SPOR domain-containing protein from Sphingomonas: a 73-residue minibinder, mutant by mutant

The target is a SPOR domain-containing protein from Sphingomonas.

Target sequence: MFGAVAVAAVLPAASQAQEQPSTELVLYPKGNYKGAGRHIAGASQSMQLFTVRSVKIPEGMSWELCSGNTFTGCTEFPKSDPGMVMTVRSVRPVAPKITTISGAVGTAVAGPNPSMRGMASEYFVAPATNGARVEVPEGSAEAMSRRAREFCRTRGWRMAVYARLQTLEGRSFLADVLCADNE

Starting binder: DDEQHRIGIEELRFFLAEPDELTARQQRHLYDAFRDWLEANPEPGDENDRELRRLLRRYRRRLRRAIREEAAQ

Computed backbone of the complex, before any changes:
């Protein structure tokens, strides 16, 4: 018996482990995310002209795709788009919009985490674990999306398709989390 | 059903997003979740539960309208 069995047993699922840090914009030359995608990690003020017919926007991000260099002639993409046409010379991430609720409603969450569960999704008004609301200390859209996905995974869903923040006396908590297996 | 898992009517009124703040896919997911939940829980319990169901049905109609309007673009 050789290390070939051990090698097979230790084969890492590296792509799965790195899926969470994906913050890259992907530009596709064909619709429905087909063709050789161009991966862009951050702002590019001048790139070789690329005709985009679909675009993947990382979850929780928004990007501007601009027809001119140095961010001129821009269109904002707050989510992936399977069918569009644009010539692109510059791109940059932009701050996504965060819908925040201020104020308190009722008392702090206690006990089990109430939800409205359907066949393909589940809605949580005030997500909680171990009797406490899920806090997002960073207060950013990126952190909100990450923590909402983590919450949904603890409830048996693959992703959070919607989330908001509630601000209570300067602290931010997850609110209105909609969990599902598909976008 | 477990009362410890109930969502209060005040929480739902306070937290529900306006349909136009949601994408079409998010609107569909929420519409389907509320439809399925209402079908699985057809009997109202008390007056608070009746108010909750009225709110959910009204909100679901708003979602359906928003979905139709986006499809019509």
């Amino acid at each position: 018996m050789f290390g070939a069995v051990a090698v097979a047993a230790v084969l890492p699922a590296a792509s799965q482990a790195q899926e969470q840090p994906s913050t890259e914009l992907v530009l596709y030359p064909k619709g429905n995310y087909k063709g050789a995608g161009r991966h862009i990690a951050g702002a590019s003020q001048s790139m070789q002209l690329f005709t985009v017919r679909s675009v993947k926007i990382p979850e929780g991000m928004s990007w501007e795709l601009c027809s001119g260099n140095t961010f001129t002639g821009c269109t904002e993409f707050p989510k992936s788009d399977p069918g569009m046409v644009m010539t692109v010379r510059s791109v940059r991430p932009v701050a996504p919009k965060i819908t925040t609720i201020s104020g308190a409603v009722g008392t702090a969450v206690a006990g089990p985490n109430p939800s409205m569960r359907g066949m393909a999704s589940e809605y949580f008004v005030a997500p909680a674990t171990n009797g406490a609301r899920v806090e997002v200390p960073e207060g950013s859209a990126e952190a909100m999306s990450r923590r909402a996905r983590e919450f949904c995974r603890t409830r048996g869903w693959r992703m959070a398709v919607y989330a908001r923040l509630q601000t209570l006396e300067g602290r931010s908590f997850l609110a209105d989390v909609l969990c599902a297996d598909n976008e | 059903d477990d009362e410890q898992h109930r969502i209060g009517i005040e929480e739902l009124r306070f937290f529900l997003a306006e349909p136009d703040e949601l994408t079409a896919r998010q609107q569909r997911h929420l519409y389907d979740a509320f439809r399925d939940w209402l079908e699985a829980n057809p009997e109202p319990g008390d007056e608070n539960d009746r108010e909750l169901r009225r709110l959910l049905r009204r909100y679901r109609r708003r979602l359906r309208r928003a979905i139709r309007e986006e499809a019509a673009q």

Everything below, structures and outcomes alike, is computed by a prediction model and has not been tested at the bench.

1. The first swap is F to L at position 34 of the binder, in helix 2, and predicted affinity is lower than for the template (the best design so far, here the starting one). F34 rests against the target's M116 and Y123; L34 keeps M116 but loses Y123. The binder also shifts, and H5, F14 and F15 each drop a contact, with P112, I101 and V125 respectively. A likely reason is that leucine has no aromatic ring to offer Y123. The template stays as it was.

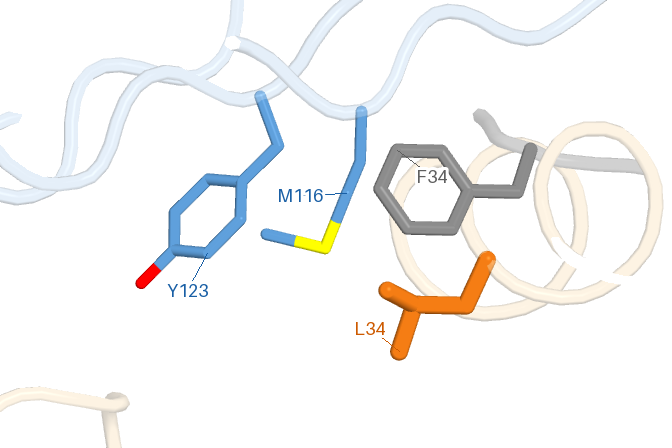
Close-up of F to L at position 34, with the old side chain gray, the new one orange, and target residues M116 and Y123 blue. Dashes in these pictures mark polar contacts in a single prediction; the description keeps to bonds found in a majority of the models.

2. Next comes A to R at position 33, also in helix 2, and the swap is computed to be highly unfavorable. A33 sits close to the target's M116, R117, G118 and S121, touching them only lightly. With R33 the model finds no placement it trusts, so there are no new contacts to read. Arginine is far larger than alanine and carries a charge, and there may simply be no room for it here. The template is unchanged.

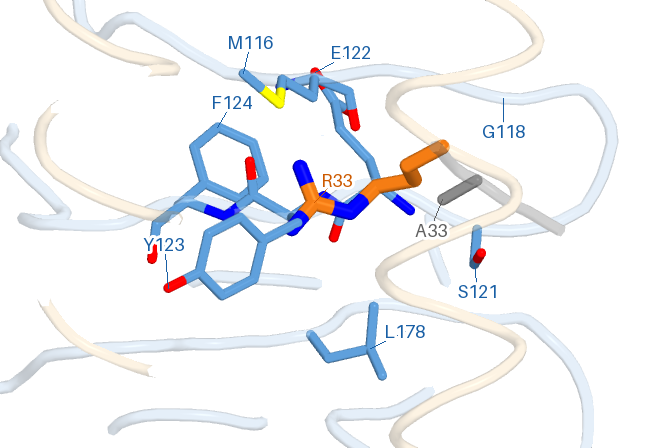
Close-up of A to R at position 33, laid onto the earlier design's pose, with target residues including M116, G118, S121 and Y123.

3. This mutant carries L to Y at position 56, in helix 3, and it is expected to reduce affinity sharply. In the template, L56 makes a nonpolar contact with the target's M116. Y56 leaves the model without a dependable pose. Tyrosine is bulkier than leucine and adds a polar hydroxyl, either of which could disturb a contact this small. The template is kept.

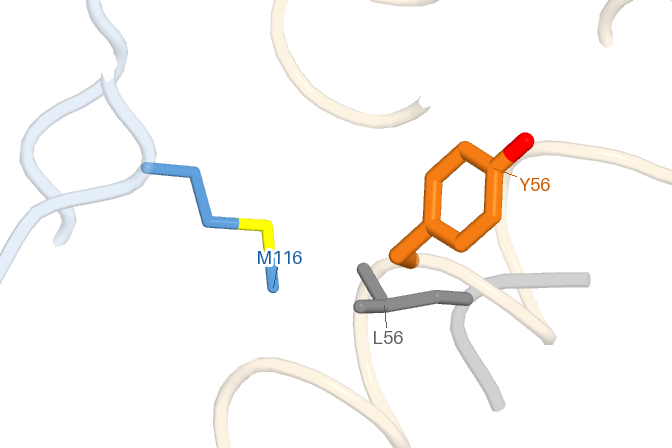
Close-up of L to Y at position 56, with target residue M116.

4. The same position is tried with L to G at position 56, and again the modelled interface deteriorates badly. Glycine has no side chain to reach M116, and no trustworthy pose comes back. Glycine also tends to loosen helices, so the damage may lie in helix 3 itself as much as in the lost contact. The template carries on.

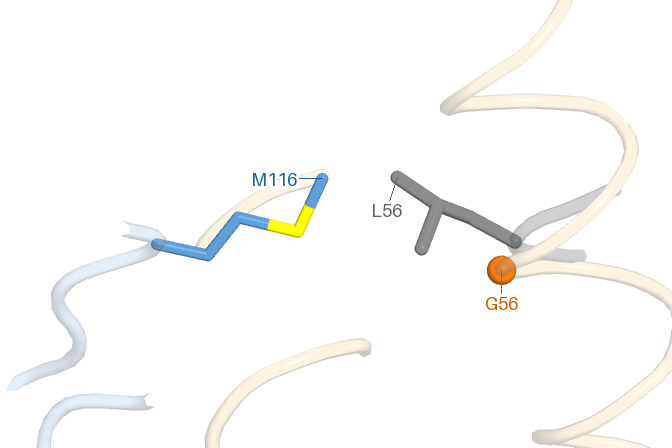
Close-up of L to G at position 56, laid onto the earlier design's pose, with target residue M116.

5. Now L to K at position 30, in helix 2, which is expected to hurt a great deal. L30 lies against the target's Y123 and L178, a largely nonpolar spot. The model cannot place the K30 mutant with any confidence. The probable cause is the positive charge, which is costly to bury beside a leucine. The template remains in place.

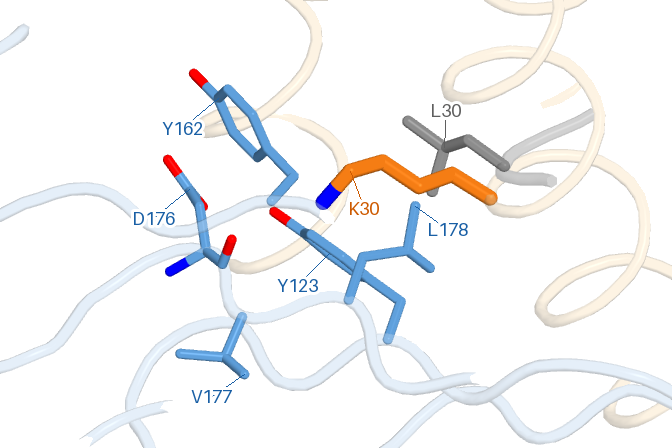
Close-up of L to K at position 30, laid onto the earlier design's pose, with target residues including Y123, D176 and L178.

6. At position 26, in helix 2, the swap is Q to Y, and predicted affinity is much lower. The side chain of Q26 hydrogen-bonds to the backbone of the target's V161 and also touches V161 and Y162. Y26 yields no reliable pose. The larger aromatic side chain apparently cannot stand in for glutamine's compact amide. The template does not change.

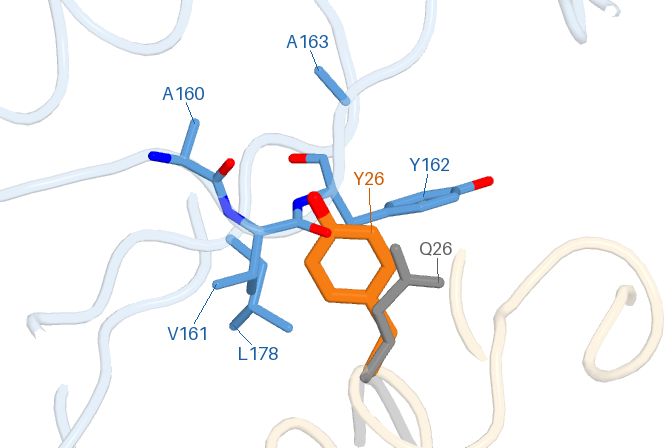
Close-up of Q to Y at position 26, laid onto the earlier design's pose, with target residues including V161, Y162 and L178.

7. F to A at position 14, in helix 1, is computed to be unfavorable. F14 contacts the target's I101 and V105, while A14 holds no lasting contact. The binder shifts: L12 reaches Y123 and F15 reaches Y123 and Y162, but H5 loses P112 and I7 loses S115 and M116. Alanine is probably too small to replace what the phenylalanine touched, and the new contacts do not make up for it. The template stands.

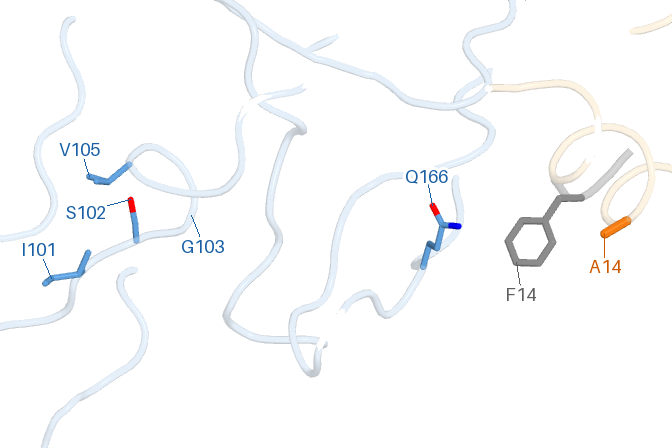
Close-up of F to A at position 14, with target residues including I101, V105 and Q166.

8. The swap at position 25, near the start of helix 2, is R to F, and it is expected to reduce affinity severely. R25's side chain hydrogen-bonds to the backbone of the target's E183 and lies alongside that residue. With F25, no pose is convincing. Phenylalanine has neither the positive charge that suits an acidic neighbor nor any way to make a side-chain hydrogen bond. The template is retained.

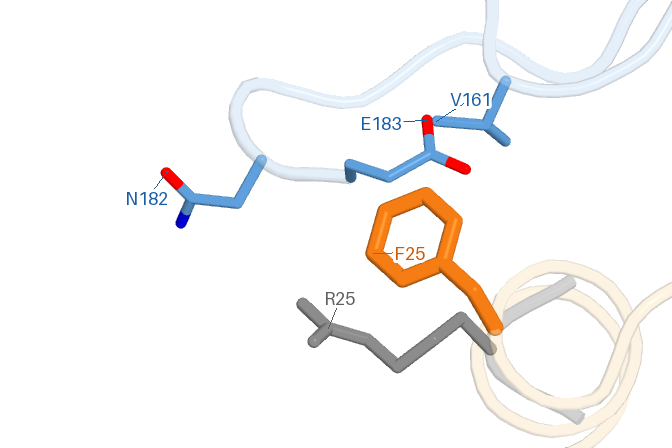
Close-up of R to F at position 25, laid onto the earlier design's pose, with target residues V161, N182 and E183.

9. Back in helix 3, this mutant has L to V at position 56, and the modelled interface deteriorates, though less than with Y or G there. V56 still meets M116. Elsewhere, I7 loses V125, F14 loses I101 and F15 loses A175. Valine is only slightly smaller than leucine, so position 56 seems sensitive to size even when its own contact survives. The template holds.

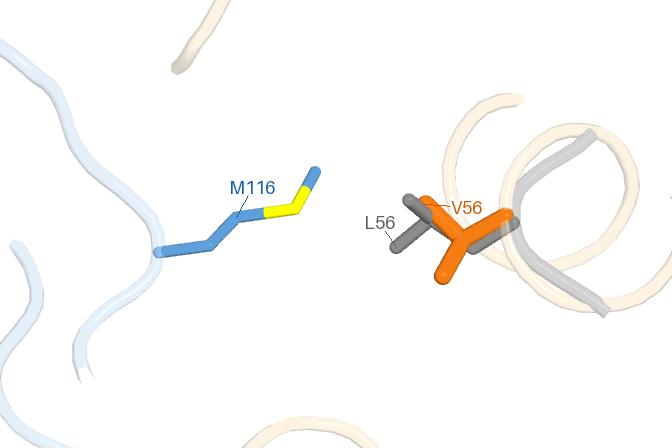
Close-up of L to V at position 56, with the old binder laid onto the new pose and target residue M116.

10. L to F at position 22, in the loop between helices 1 and 2, is expected to enhance affinity by a large margin. Both side chains sit against the target's Y162, and an aromatic ring plausibly makes the better partner for a tyrosine. The binder also shifts: Q4's side chain now hydrogen-bonds to the backbone of S115 and touches M116, and E11 hydrogen-bonds to Y123. H5 gives up P112, and I7 gives up P114 and S115. The F22 mutant becomes the template.

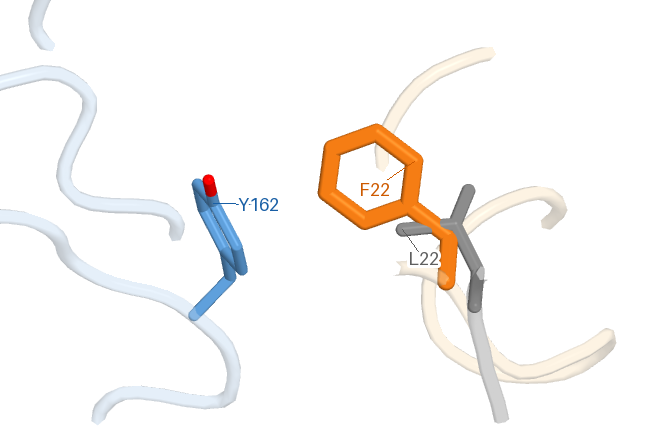
Close-up of L to F at position 22, with the old binder laid onto the new pose and target residue Y162.

11. On the F22 template, the swap is F to Y at position 15, in helix 1, and it is computed to be strongly unfavorable. F15 now lies against the target's Y123 and D176. Y15 gives no pose worth trusting. The two side chains differ only by a hydroxyl, so that extra polar group is presumably what the site fails to accommodate. The F22 design stays as the template.

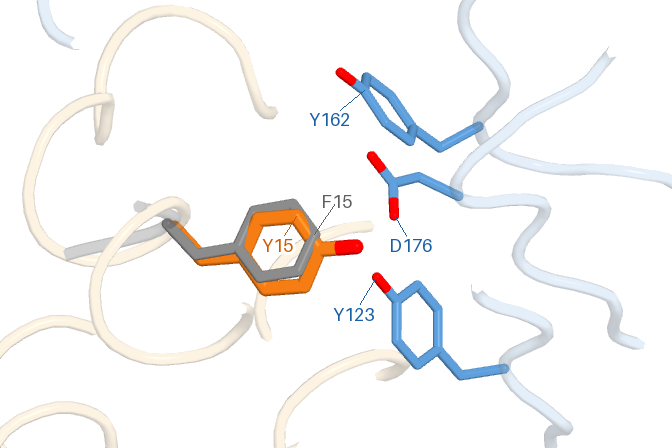
Close-up of F to Y at position 15, laid onto the earlier design's pose, with target residues Y123, Y162 and D176.

12. E to K at position 11, in helix 1, gives a higher predicted affinity. E11 touches the target's P96, Y123 and V125 and hydrogen-bonds to Y123, but its negative charge sits close to that of D176. K11 forms a salt bridge with D176 and hydrogen-bonds to the backbone of P96, giving up Y123 and V125. Turning a repulsion into an attraction is the likely gain. K11 joins F22 in the new template.

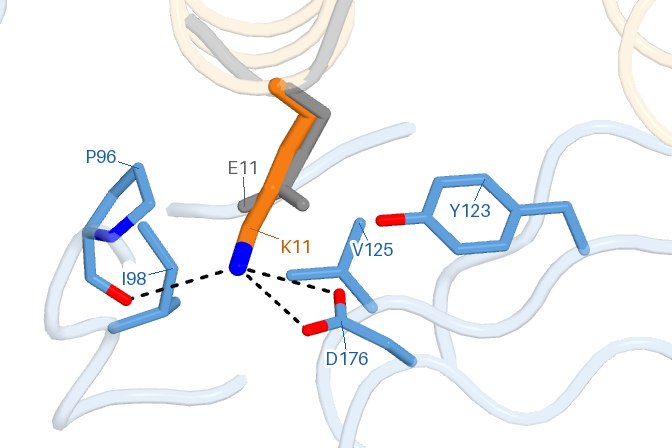
Close-up of E to K at position 11, with target residues including P96, Y123 and D176.

13. With A to Q at position 17, late in helix 1, predicted affinity is essentially unchanged. In this template A17 shares a backbone-to-backbone hydrogen bond with the target's A43 and touches W63 and P93. Q17 keeps none of this, the binder shifts, and R13 loses its contacts with T23, E59 and M61. The contacts do not explain why so much loss costs so little. The template is not replaced.

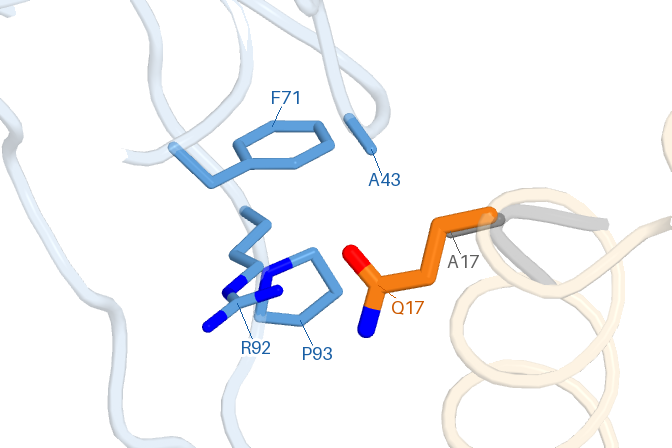
Close-up of A to Q at position 17, with the old binder laid onto the new pose and target residues A43, F71, R92 and P93.

14. Position 14 returns with F to E, and the swap is expected to help. On this template F14 touches the target's P93, V94, A95, P96 and R164. E14 trades them for a salt bridge with R164, though it also sits near the like-charged D176. The binder shifts; Q26 gains Y162, while K11 loses P96 and R13 loses T23 and E59. Pairing opposite charges with R164 may account for the gain. E14 is carried forward with F22 and K11.

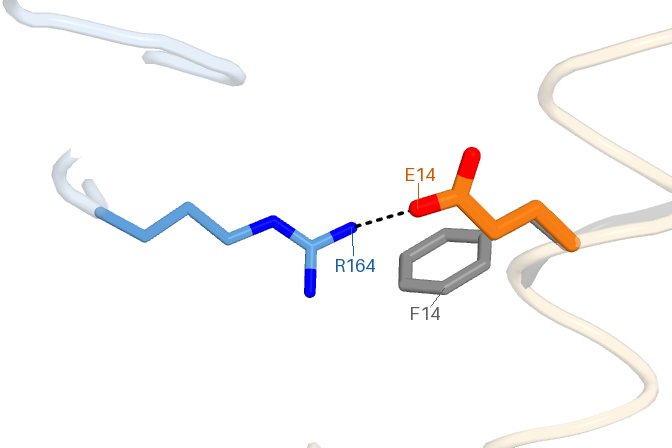
Close-up of F to E at position 14, with the old binder laid onto the new pose and target residue R164.

15. F to K at position 15 is the next swap, and predicted affinity is far lower. F15 lies against Y123 and D176, whereas K15 makes no lasting contact. E14 and E18 both lose their salt bridges with the target's R164, and Q4 gains only P114. A lysine near D176 might look attractive on charge alone, but here it does not appear to replace the aromatic ring. The template stays put.

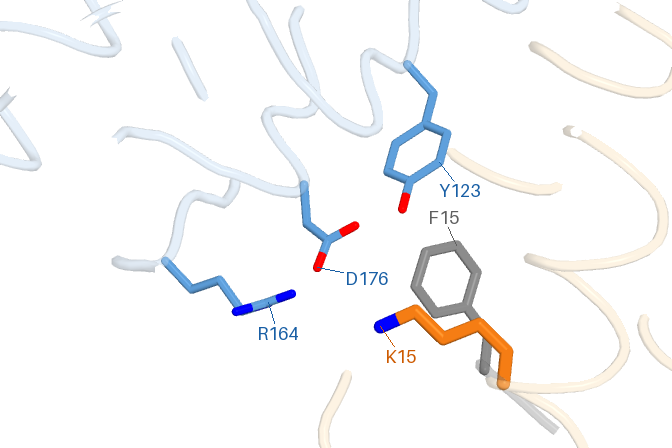
Close-up of F to K at position 15, with target residues Y123, R164 and D176.

16. R to K at position 25 leaves the modelled interface about as good as before. K25 still lies along the target's E183 but loses the hydrogen bond to its backbone. Both side chains are long and positively charged, which probably explains why this change is tolerated where phenylalanine was not. The template keeps its arginine.

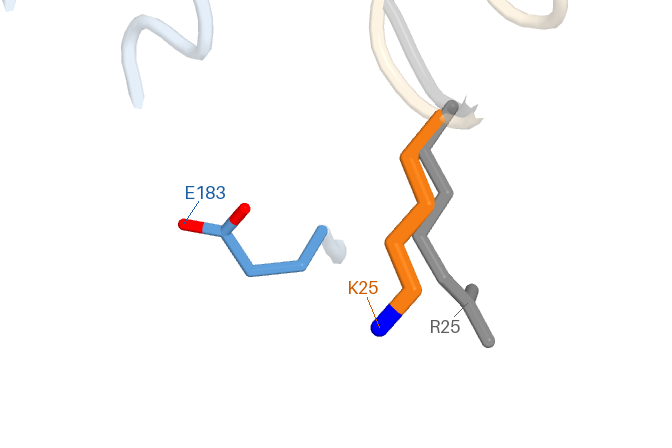
Close-up of R to K at position 25, with target residue E183.

17. The swap E to W at position 21, in the loop, is computed to be neutral. W21 keeps both the hydrogen bond and the contact that E21 makes with the target's Y162. Away from the swap, E14 loses its salt bridge with R164 and its unfavorable closeness to D176, and F15 loses D176. The preserved contact with Y162 fits a neutral result, but the contacts do not show how the other changes balance. The template is kept.

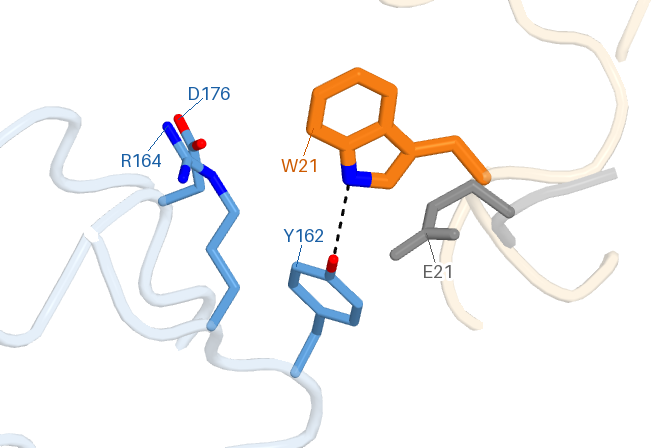
Close-up of E to W at position 21, with the old binder laid onto the new pose and target residues Y162, R164 and D176.

The best design overall is therefore the one carrying F22, K11 and E14, and its predicted affinity is far higher than the starting binder's.

Final binder: DDEQHRIGIEKLREFLAEPDEFTARQQRHLYDAFRDWLEANPEPGDENDRELRRLLRRYRRRLRRAIREEAAQ

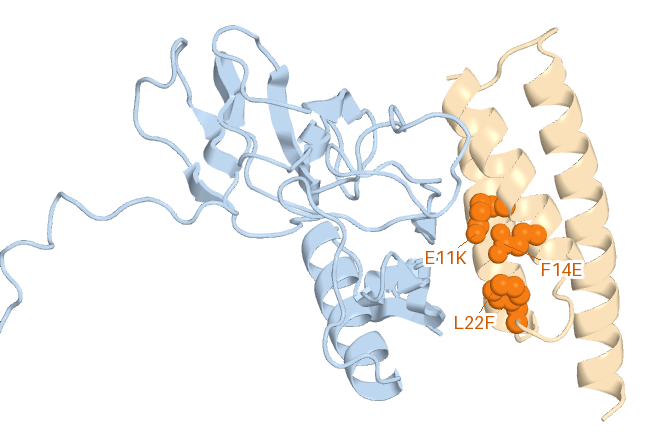
The whole final complex, with the target pale blue, the binder pale orange, and the side chains that differ from the start shown as orange spheres.

What does this target want from a binder? The predictions favor aromatic side chains beside its tyrosines: F22 against Y162, F15 against Y123, and F34 against Y123 and M116. Position 15 looks strict, since neither a hydroxyl nor a lysine is tolerated. L30 should stay nonpolar, position 33 small, and position 56 leucine, as a larger residue and two smaller ones all score as losses there.

Charge matters at the edge of the site. The predictions favor a positive residue at 11 to pair with D176, and a negative one at 14 to pair with R164. Alanine at 14 was unfavorable, but on an earlier template, so the two results are not directly comparable. Position 25 wants a long positive side chain near E183, either arginine or lysine. Q26 is best left alone, given its hydrogen bond to the backbone of V161. Positions 17 and 21 tolerate the one swap tried at each.

H29 and D36 also hydrogen-bond to the target in the final model, H29 to S121 and N182 and D36 to M119, but neither was varied, so their importance is untested. The main things to avoid are charge in the nonpolar patch around Y123 and L178, bulk at 33, and like charges facing D176 without a compensating partner such as R164.